User: Here are the two chains I want to understand.
Target, the regulatory protein RecX from Anaerovibrio, possibly one domain of it: MINKTSRGKNSPKPSAKAKAVDLLSRSDQSVRRLTEKLTRKEYSEDEIKETIEWLQGKHYIDDEAGCRRRFEYLYESSSYSVKQICAKLMQKGYDSSLVRSCVPDDIYTRELEKAGRVVRSRFKPGADLRKMQQYMYGKGFDYSAARDAIDDYRQEWPEEDE
Starting binder, a 70-residue minibinder: MSLIERVVEELSKIVPMTPSQKKFIRKIARGMLEELREEAKKEGKDLTPEEEKEAVVELLREFVEAQKEN

Backbone model:
């Protein structure tokens, strides 16, 4: 776009670098997502490429570190299944192989704990077993962890319904 | 308090920033100032303290403008 010297009052367009810094100061951004946001703000492809190369060359952006940081945050602080965490990271533009590399070798204990919180929050004692199974599987929990979480919850129920 | 710390603190009075945002902005400002110093040194020059201040202020002014465009 040819900028013919005059600008809209009170809102001159910042450089792509300044805009990228603003976005990164608020949260981690994948290279793909940052590129999309700068494109939507109508920066040129050349200016975006230059900005991304600058950010990467100075290590101001790092998809590996950003992906791992976000994974670890969600893994610790949320009740999302690991499968759902991975889907959310790919939606943020991180490569699938990178996302998979963040997953610990053994997630059973974590998945059992989080599945237990989810099933207790969603269902009251006496709930239908198949509905609980369907719901937990639909949320992406590992089958063994979901099964064990449901079984643990059911053991807490009153025996009145036998 | 360093020049960058002073300017970022003054900026925070105008633009709300979390401590995490301030830390990131200081990191960027240091890196860009170092780039300017290196370029000046290649031309046989040293930046004066006033030139360094102007560069930091201009960079952070662009950040303020980027925030307004949201």
């Amino acid at each position: 776009m040819i900028n013919k010297t005059s600008r809209g009052k009170n809102s001159p367009k910042p450089s792509a670098k300044a805009k990228a810094v603003d976005l990164l100061s608020r949260s981690d951004q994948s290279v793909r997502r940052l590129t999309e946001k700068l494109t939507r703000k109508e920066y040129s492809e050349d200016e975006i490429k230059e900005t991304i190369e600058w950010l990467q060359g100075k290590h101001y952006i790092d998809d590996e570190a950003g992906c791992r940081r976000r994974f670890e945050y969600l893994y610790e602080s949320s009740s999302y299944s690991v499968k759902q965490i991975c889907a959310k990271l790919m939606q943020k533009g991180y490569d699938s192989s990178l996302v998979r590399s963040c997953v610990p070798d053994d997630i059973y204990t974590r998945e059992l704990e989080k599945a237990g919180r989810v099933v207790r929050s969603r269902f009251k004692p006496g709930a239908d077993l198949r509905k609980m199974q369907q719901y937990m599987y639909g949320k992406g929990f590992d089958y063994s962890a979901a099964r064990d979480a449901i079984d643990d919850y059911r053991q807490e129920w009153p025996e009145e319904d036998e | 308090m360093s020049l960058i710390e002073r300017v970022v603190e003054e900026l925070s009075k105008i633009v709300p920033m979390t401590p995490s945002q301030k830390k990131f902005i200081r990191k960027i400002a240091r890196g860009m100032l170092e780039e300017l110093r290196e370029e000046a040194k290649k031309e046989g020059k040293d930046l004066t303290p006033e030139e360094e201040k102007e560069a930091v202020v201009e960079l952070l002014r662009e950040f303020v403008e980027a925030q307004k465009e949201n």
Where does the binder sit, and how is each mutation judged?

Advisor: In the model, the binder lays its helices 2 and 3 against one face of the target. That face is built from the target helix running from A18 to R26, the loop before it (S11 to S15), and a neighbouring patch with K41, W54, K58 and Y60. Binder helix 2 places F24 on the target's V21, L24 and S25, and I28 on V21 and Y60. Further along, M32 packs on W54, while E35 hydrogen-bonds to W54 and forms a salt bridge with K58. Binder helix 3 sets F63 on V21 and D22, and tucks A66 among P14, A18, K19 and D22. Nothing here has been measured in a lab: the structures are computed, and each effect is called from a structure prediction model's interface score.

User: Start with helix 2. I28 faces V21 and Y60 on the target. What does I28V do?

Advisor: The predicted effect is positive, and large, so I28V becomes the running best. Isoleucine and valine are both greasy and branched, but valine is smaller. V28 still packs on V21 and Y60, and the binder's F24 now reaches Y60 as well. A slimmer side chain may let the helix settle better here, though such similar contacts don't explain the size of the gain.

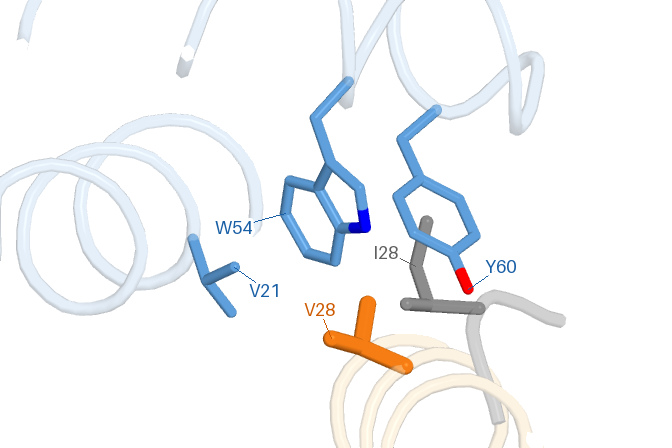
Close-up of I28V, with the old side chain in gray, the new one in orange and the target's V21, W54 and Y60 in blue. Here and below, any dashes link polar atoms that lie close in one sampled model; the discussion ignores those that don't recur across predictions.

User: Further along the same helix, M32 rests on the target's W54. What about M32E, which swaps a greasy side chain for an acidic one?

Advisor: This design scores level with the running best, so M32 stays. E32 still packs on W54, and adds a salt bridge with K58 and a hydrogen bond to Y60. Nearby, K27 gains a hydrogen bond to the backbone of H59, and V28 gains one to Y60 through its own backbone. In exchange, binder E35 loses its hydrogen bond to W54 and its packing on K58. The likely reading is a trade: a second acid near K58 brings new polar contacts at the expense of E35's.

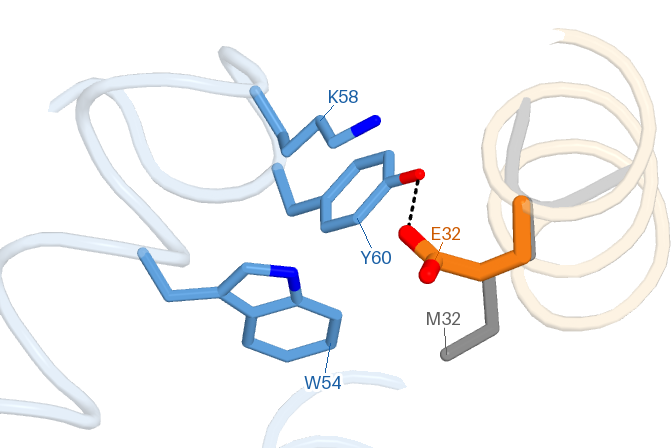
Close-up of M32E, with the old binder laid onto the new pose and the target's W54, K58 and Y60 drawn.

User: Now helix 3. Q67 hydrogen-bonds to the target's D22 and R26, and packs on D22. What happens with Q67E?

Advisor: It is predicted to bind more weakly, and Q67 is kept. E67 forms a salt bridge with R26, but its contacts with D22 disappear. Glutamate and aspartate are both negative, so repulsion from D22 probably offsets the attraction to R26. Neutral glutamine can work with both neighbours.

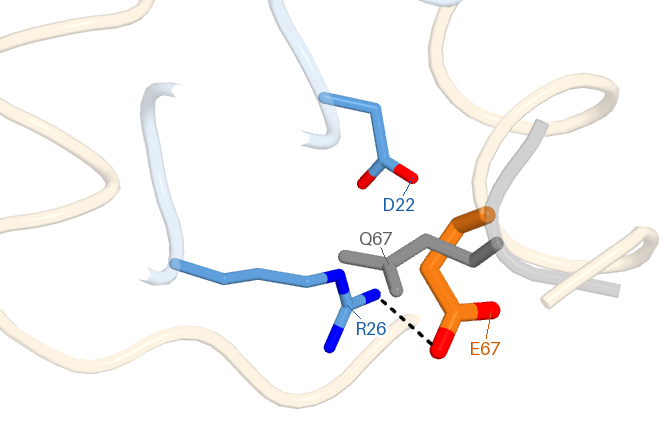
Close-up of Q67E beside the target's D22 and R26.

User: E65 is on the same helix, near the target's S11, P12 and P14 but making little real contact. What does E65W do?

Advisor: E65W comes out ahead in the prediction and joins I28V in the running best. W65 packs on S11, P12, K13 and P14, covering a loop that E65 hardly used. A proline-containing loop offers little to a charged side chain, whereas a broad aromatic one can lie against it, which probably accounts for the gain.

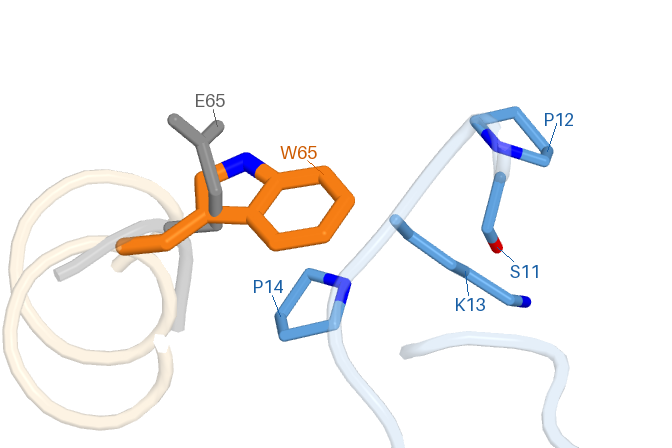
Close-up of E65W beside the target's S11, P12, K13 and P14.

User: At the very end of the chain, N70 hydrogen-bonds to the target's K19. Does N70D, which adds a negative charge near lysines, change anything?

Advisor: The prediction shows no real change, and N70 remains. D70 gives up the hydrogen bond to K19, while its backbone makes one to K41. Q67 also picks up a backbone hydrogen bond to R26. The added charge forms no salt bridge in the model, which may be why it brings no benefit.

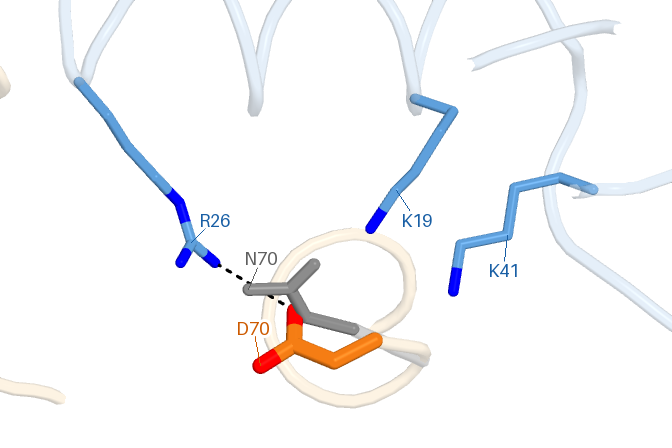
Close-up of N70D with the target's K19, R26 and K41 drawn.

User: Back to position 67. With W65 in place, Q67 is modelled simply packing on D22. What does Q67M do?

Advisor: Q67M scores above the running best and is carried forward, alongside I28V and E65W. M67 keeps the packing on D22, and its backbone hydrogen-bonds to R26. Binder Q21 also gains a hydrogen bond to the target's S25. Methionine is about as long as glutamine but greasier and still uncharged, so it probably gains from packing without upsetting either charged neighbour.

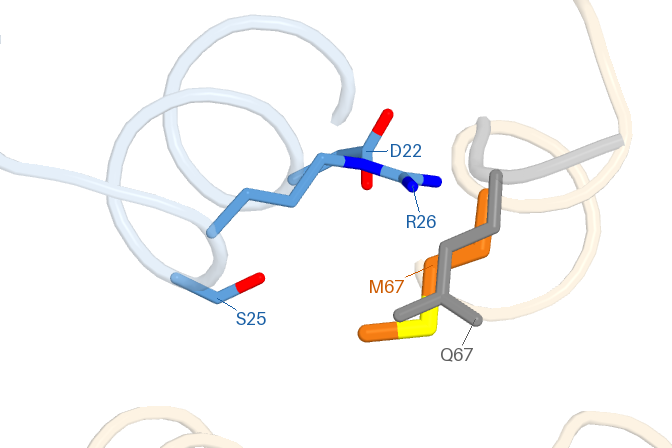
Close-up of Q67M beside the target's D22, S25 and R26.

User: K27, on helix 2, packs on the target's Y60. How does K27R fare?

Advisor: It is expected to bind about as well as the running best, so K27 stays. R27 still packs on Y60 and adds a hydrogen bond to the backbone of H59. Both side chains are long and positively charged, so the swap probably changes too little to matter, even with the extra bond.

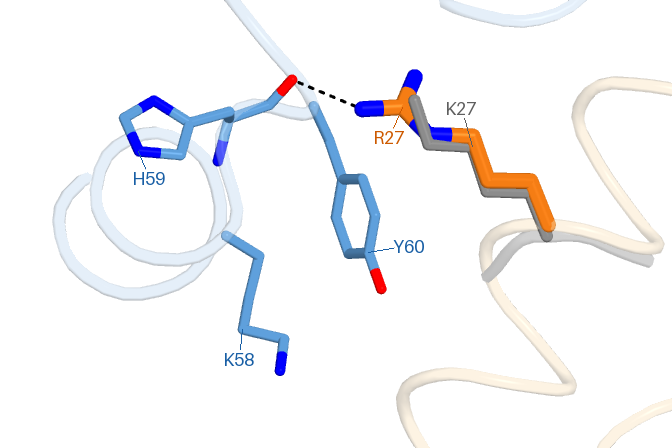
Close-up of K27R near the target's K58, H59 and Y60.

User: E69 lies just past helix 3, packing on the target's P14, with a backbone hydrogen bond to K19. What if it is shortened, as E69D?

Advisor: The score barely moves, and E69 is retained. D69 keeps both the packing on P14 and the backbone hydrogen bond to K19. The charge is the same and the hydrogen bond doesn't depend on the side chain, so a neutral result fits.

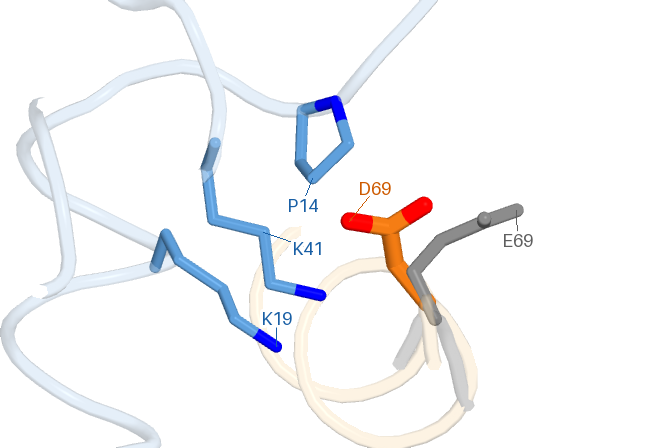
Close-up of E69D with the target's P14, K19 and K41 drawn.

User: L59 is on helix 3 but has no lasting contact with the target. Does L59I matter?

Advisor: The predicted effect is neutral, and L59 is kept. I59 doesn't touch the target either. The two side chains are equally greasy and similar in size, so there is little reason to expect a shift at the interface.

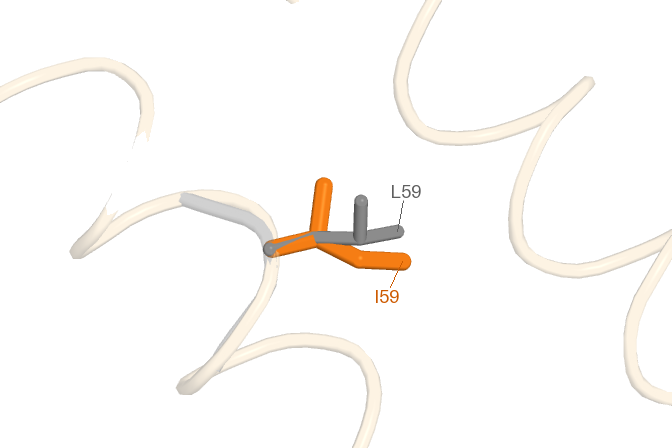
Close-up of L59I, where no target residue is close enough to be drawn.

User: If methionine packs on D22 from position 67, what about a larger, aromatic side chain there, M67F?

Advisor: M67F is predicted to bind more weakly than the running best, so M67 holds its place. Taken alone, F67 looks well placed: it packs on the target's V21, D22 and S25 and keeps the backbone hydrogen bond to R26. But the whole pose shifts. V28 loses its packing on V21 and W54, and Q21 trades its side-chain hydrogen bond to S25 for a backbone one. Some contacts appear elsewhere, from binder S20 to the backbone of S25 and from F63 to K17. The ring is probably too bulky to fit without disturbing V28.

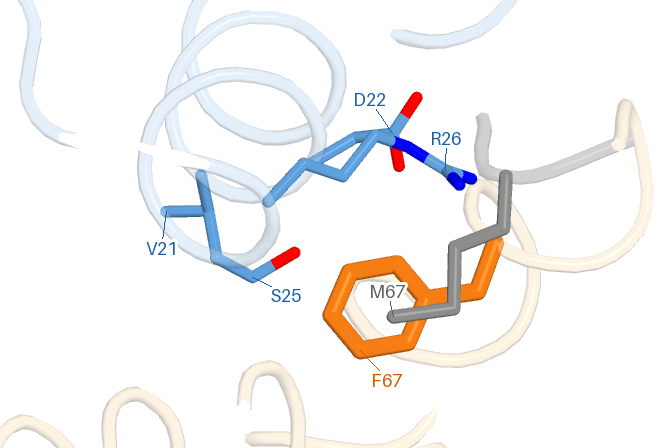
Close-up of M67F beside the target's V21, D22, S25 and R26.

User: F24, on helix 2, packs on the target's V21, L24, S25 and Y60. Is F24L a fair replacement?

Advisor: F24L falls behind in the prediction, and F24 stays. L24 on the binder still packs on the target's V21, L24 and S25, but no longer on Y60. Leucine is greasy but smaller and not aromatic, so the lost contact with the tyrosine ring is the likely cost.

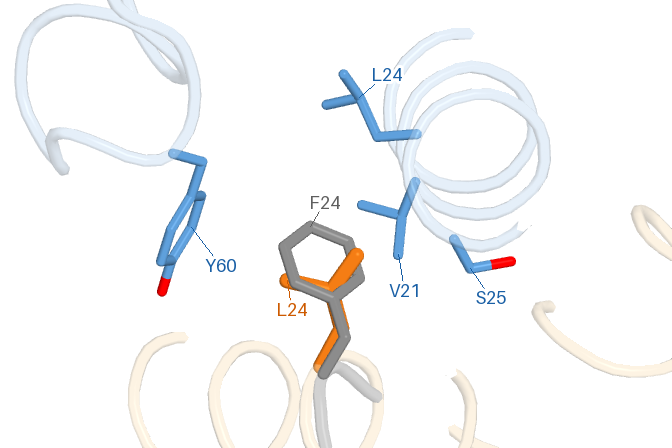
Close-up of F24L with the target's V21, L24, S25 and Y60 drawn.

User: W65 now packs on P12, K13 and P14. What if it goes back to glutamate, W65E, with V28 and M67 left in place?

Advisor: This design is expected to be a weaker binder than the running best, so W65 remains. E65 has no steady contact with the target, and the packing on the loop is gone. As only this side chain changes, the tryptophan appears to contribute alongside M67 too, probably through the surface it covers.

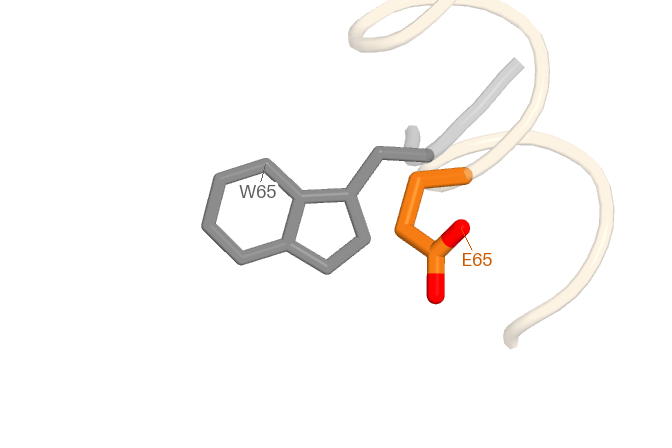
Close-up of W65E, with the old binder laid onto the new pose and no target residue close enough to be drawn.

User: F63, on helix 3, packs on the target's A18 and V21. Is F63L as costly as the same swap at F24?

Advisor: No, it scores about the same as the running best, and F63 is simply kept. L63 packs on V21 and D22 instead of A18 and V21, and binder I25 gains packing on S25. The ring seems dispensable here, perhaps because a greasy side chain of leucine's size is enough for this surface.

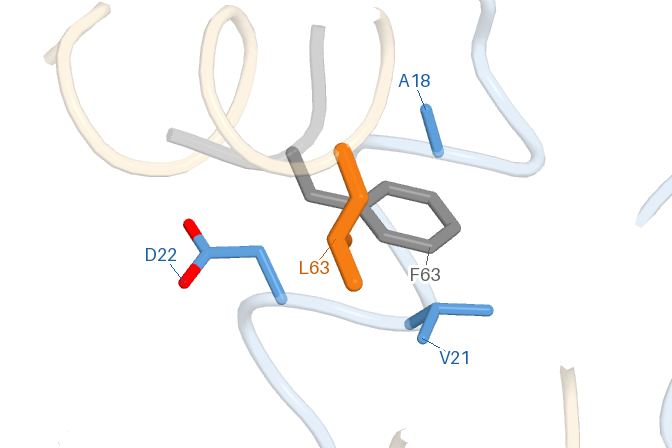
Close-up of F63L beside the target's A18, V21 and D22.

User: V28 packs on V21, W54 and Y60 of the target. Would a ring fill that spot better, as V28F?

Advisor: The predicted effect is strongly negative, and V28 stays. F28 packs on the same V21, W54 and Y60, while F63 swaps A18 for D22. The contact list alone doesn't explain such a large drop. Size is a plausible cause, since trimming isoleucine to valine helps in the prediction and enlarging valine to phenylalanine hurts.

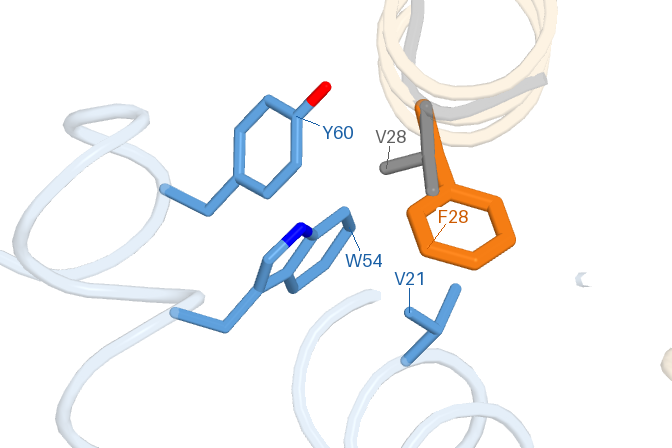
Close-up of V28F beside the target's V21, W54 and Y60.

User: And a charge at the same place, V28E?

Advisor: V28E scores far below the running best, so V28 is kept again. The model doesn't settle on a trustworthy binding pose, which leaves no contacts to compare. The valine sits among V21, W54 and Y60, and a charged side chain probably pays heavily for being placed against such largely greasy surroundings.

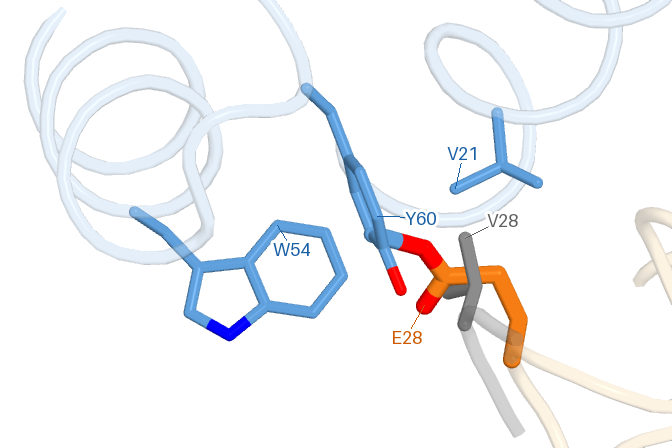
Close-up of V28E with the target's V21, W54 and Y60 drawn.

User: A66 is a small residue on helix 3, packed on the target's P14, A18 and K19, with a backbone hydrogen bond to K19. What does A66F do?

Advisor: It is predicted to bind much more weakly, and A66 stays. Here too, the model gives no pose reliable enough to read contacts from. Alanine sits close against the target, so a large ring probably has no room unless the helix moves away.

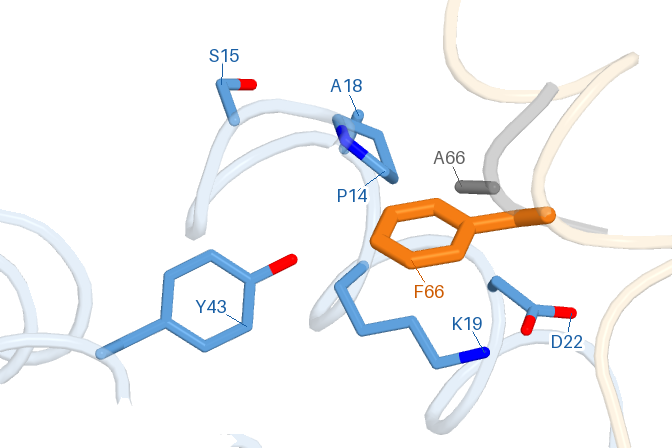
Close-up of A66F, with the variant laid onto the earlier design's pose and the target's P14, S15, A18, K19, D22 and Y43 drawn.

User: One more at position 67: M67R puts a positive charge near the target's D22. Does that help?

Advisor: M67R comes out behind in the prediction, and M67 stays. R67 does form a salt bridge with D22 and a hydrogen bond to S25, and it keeps the packing on D22 and the backbone hydrogen bond to R26. However, its charge lies close to R26, which is also positive. Q21 loses its contacts with S25, and V28 loses its packing on W54. Repulsion from R26 is a likely part of the cost, the mirror image of E67 beside D22.

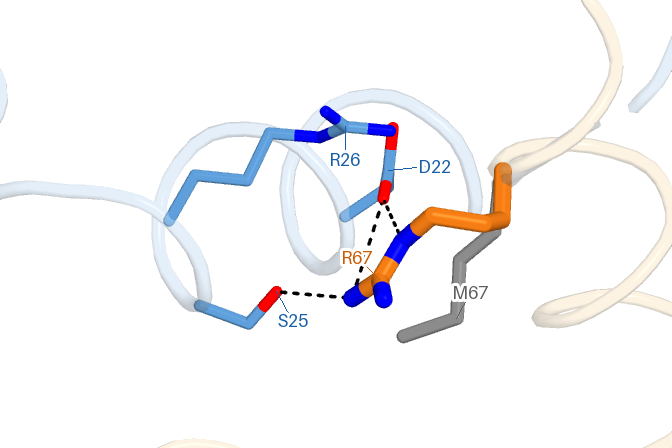
Close-up of M67R beside the target's D22, S25 and R26.

User: Which design stands as the overall best, then?

Advisor: It is I28V+E65W+Q67M, predicted to bind far more tightly than the starting design.
Final binder: MSLIERVVEELSKIVPMTPSQKKFIRKVARGMLEELREEAKKEGKDLTPEEEKEAVVELLREFVWAMKEN

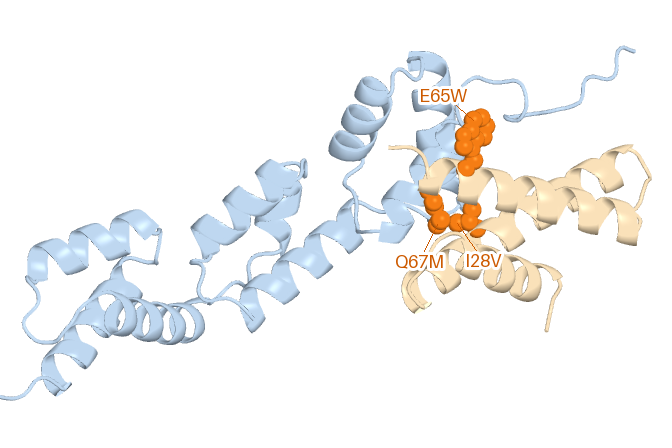
The whole final complex, with the target in pale blue, the binder in pale orange and the side chains that differ from the start as orange spheres.

User: What does this target want from a binder?

Advisor: The predictions favor a close, mostly greasy fit along the target's A18 to R26 helix, extended over the loop before it.

Position 28 is the most sensitive to size: valine is favored over isoleucine, and both phenylalanine and glutamate are heavily penalized. Position 24 favors phenylalanine over leucine, probably for its reach to Y60. Position 65 favors tryptophan, which covers P12, K13 and P14 where glutamate finds little to hold. Position 66 favors a small residue; alanine fits, and phenylalanine is strongly disfavored.

Position 67 favors a slender, uncharged side chain. Methionine is predicted to beat glutamine, while either charge meets a like-charged neighbour, D22 or R26, and a phenylalanine ring shifts the pose. A new salt bridge is therefore no guarantee of a better design.

Other positions are more forgiving of the swaps tried: K27R, M32E, L59I, F63L, E69D and N70D all leave the prediction about level. Q21, E35 and E62 keep polar contacts with S25, with W54 and K58, and with S15 in the final model, but no mutation tests them, so their importance remains open.

What to avoid, on these predictions, is bulk at 28, 66 or 67, and charge at 28 or 67.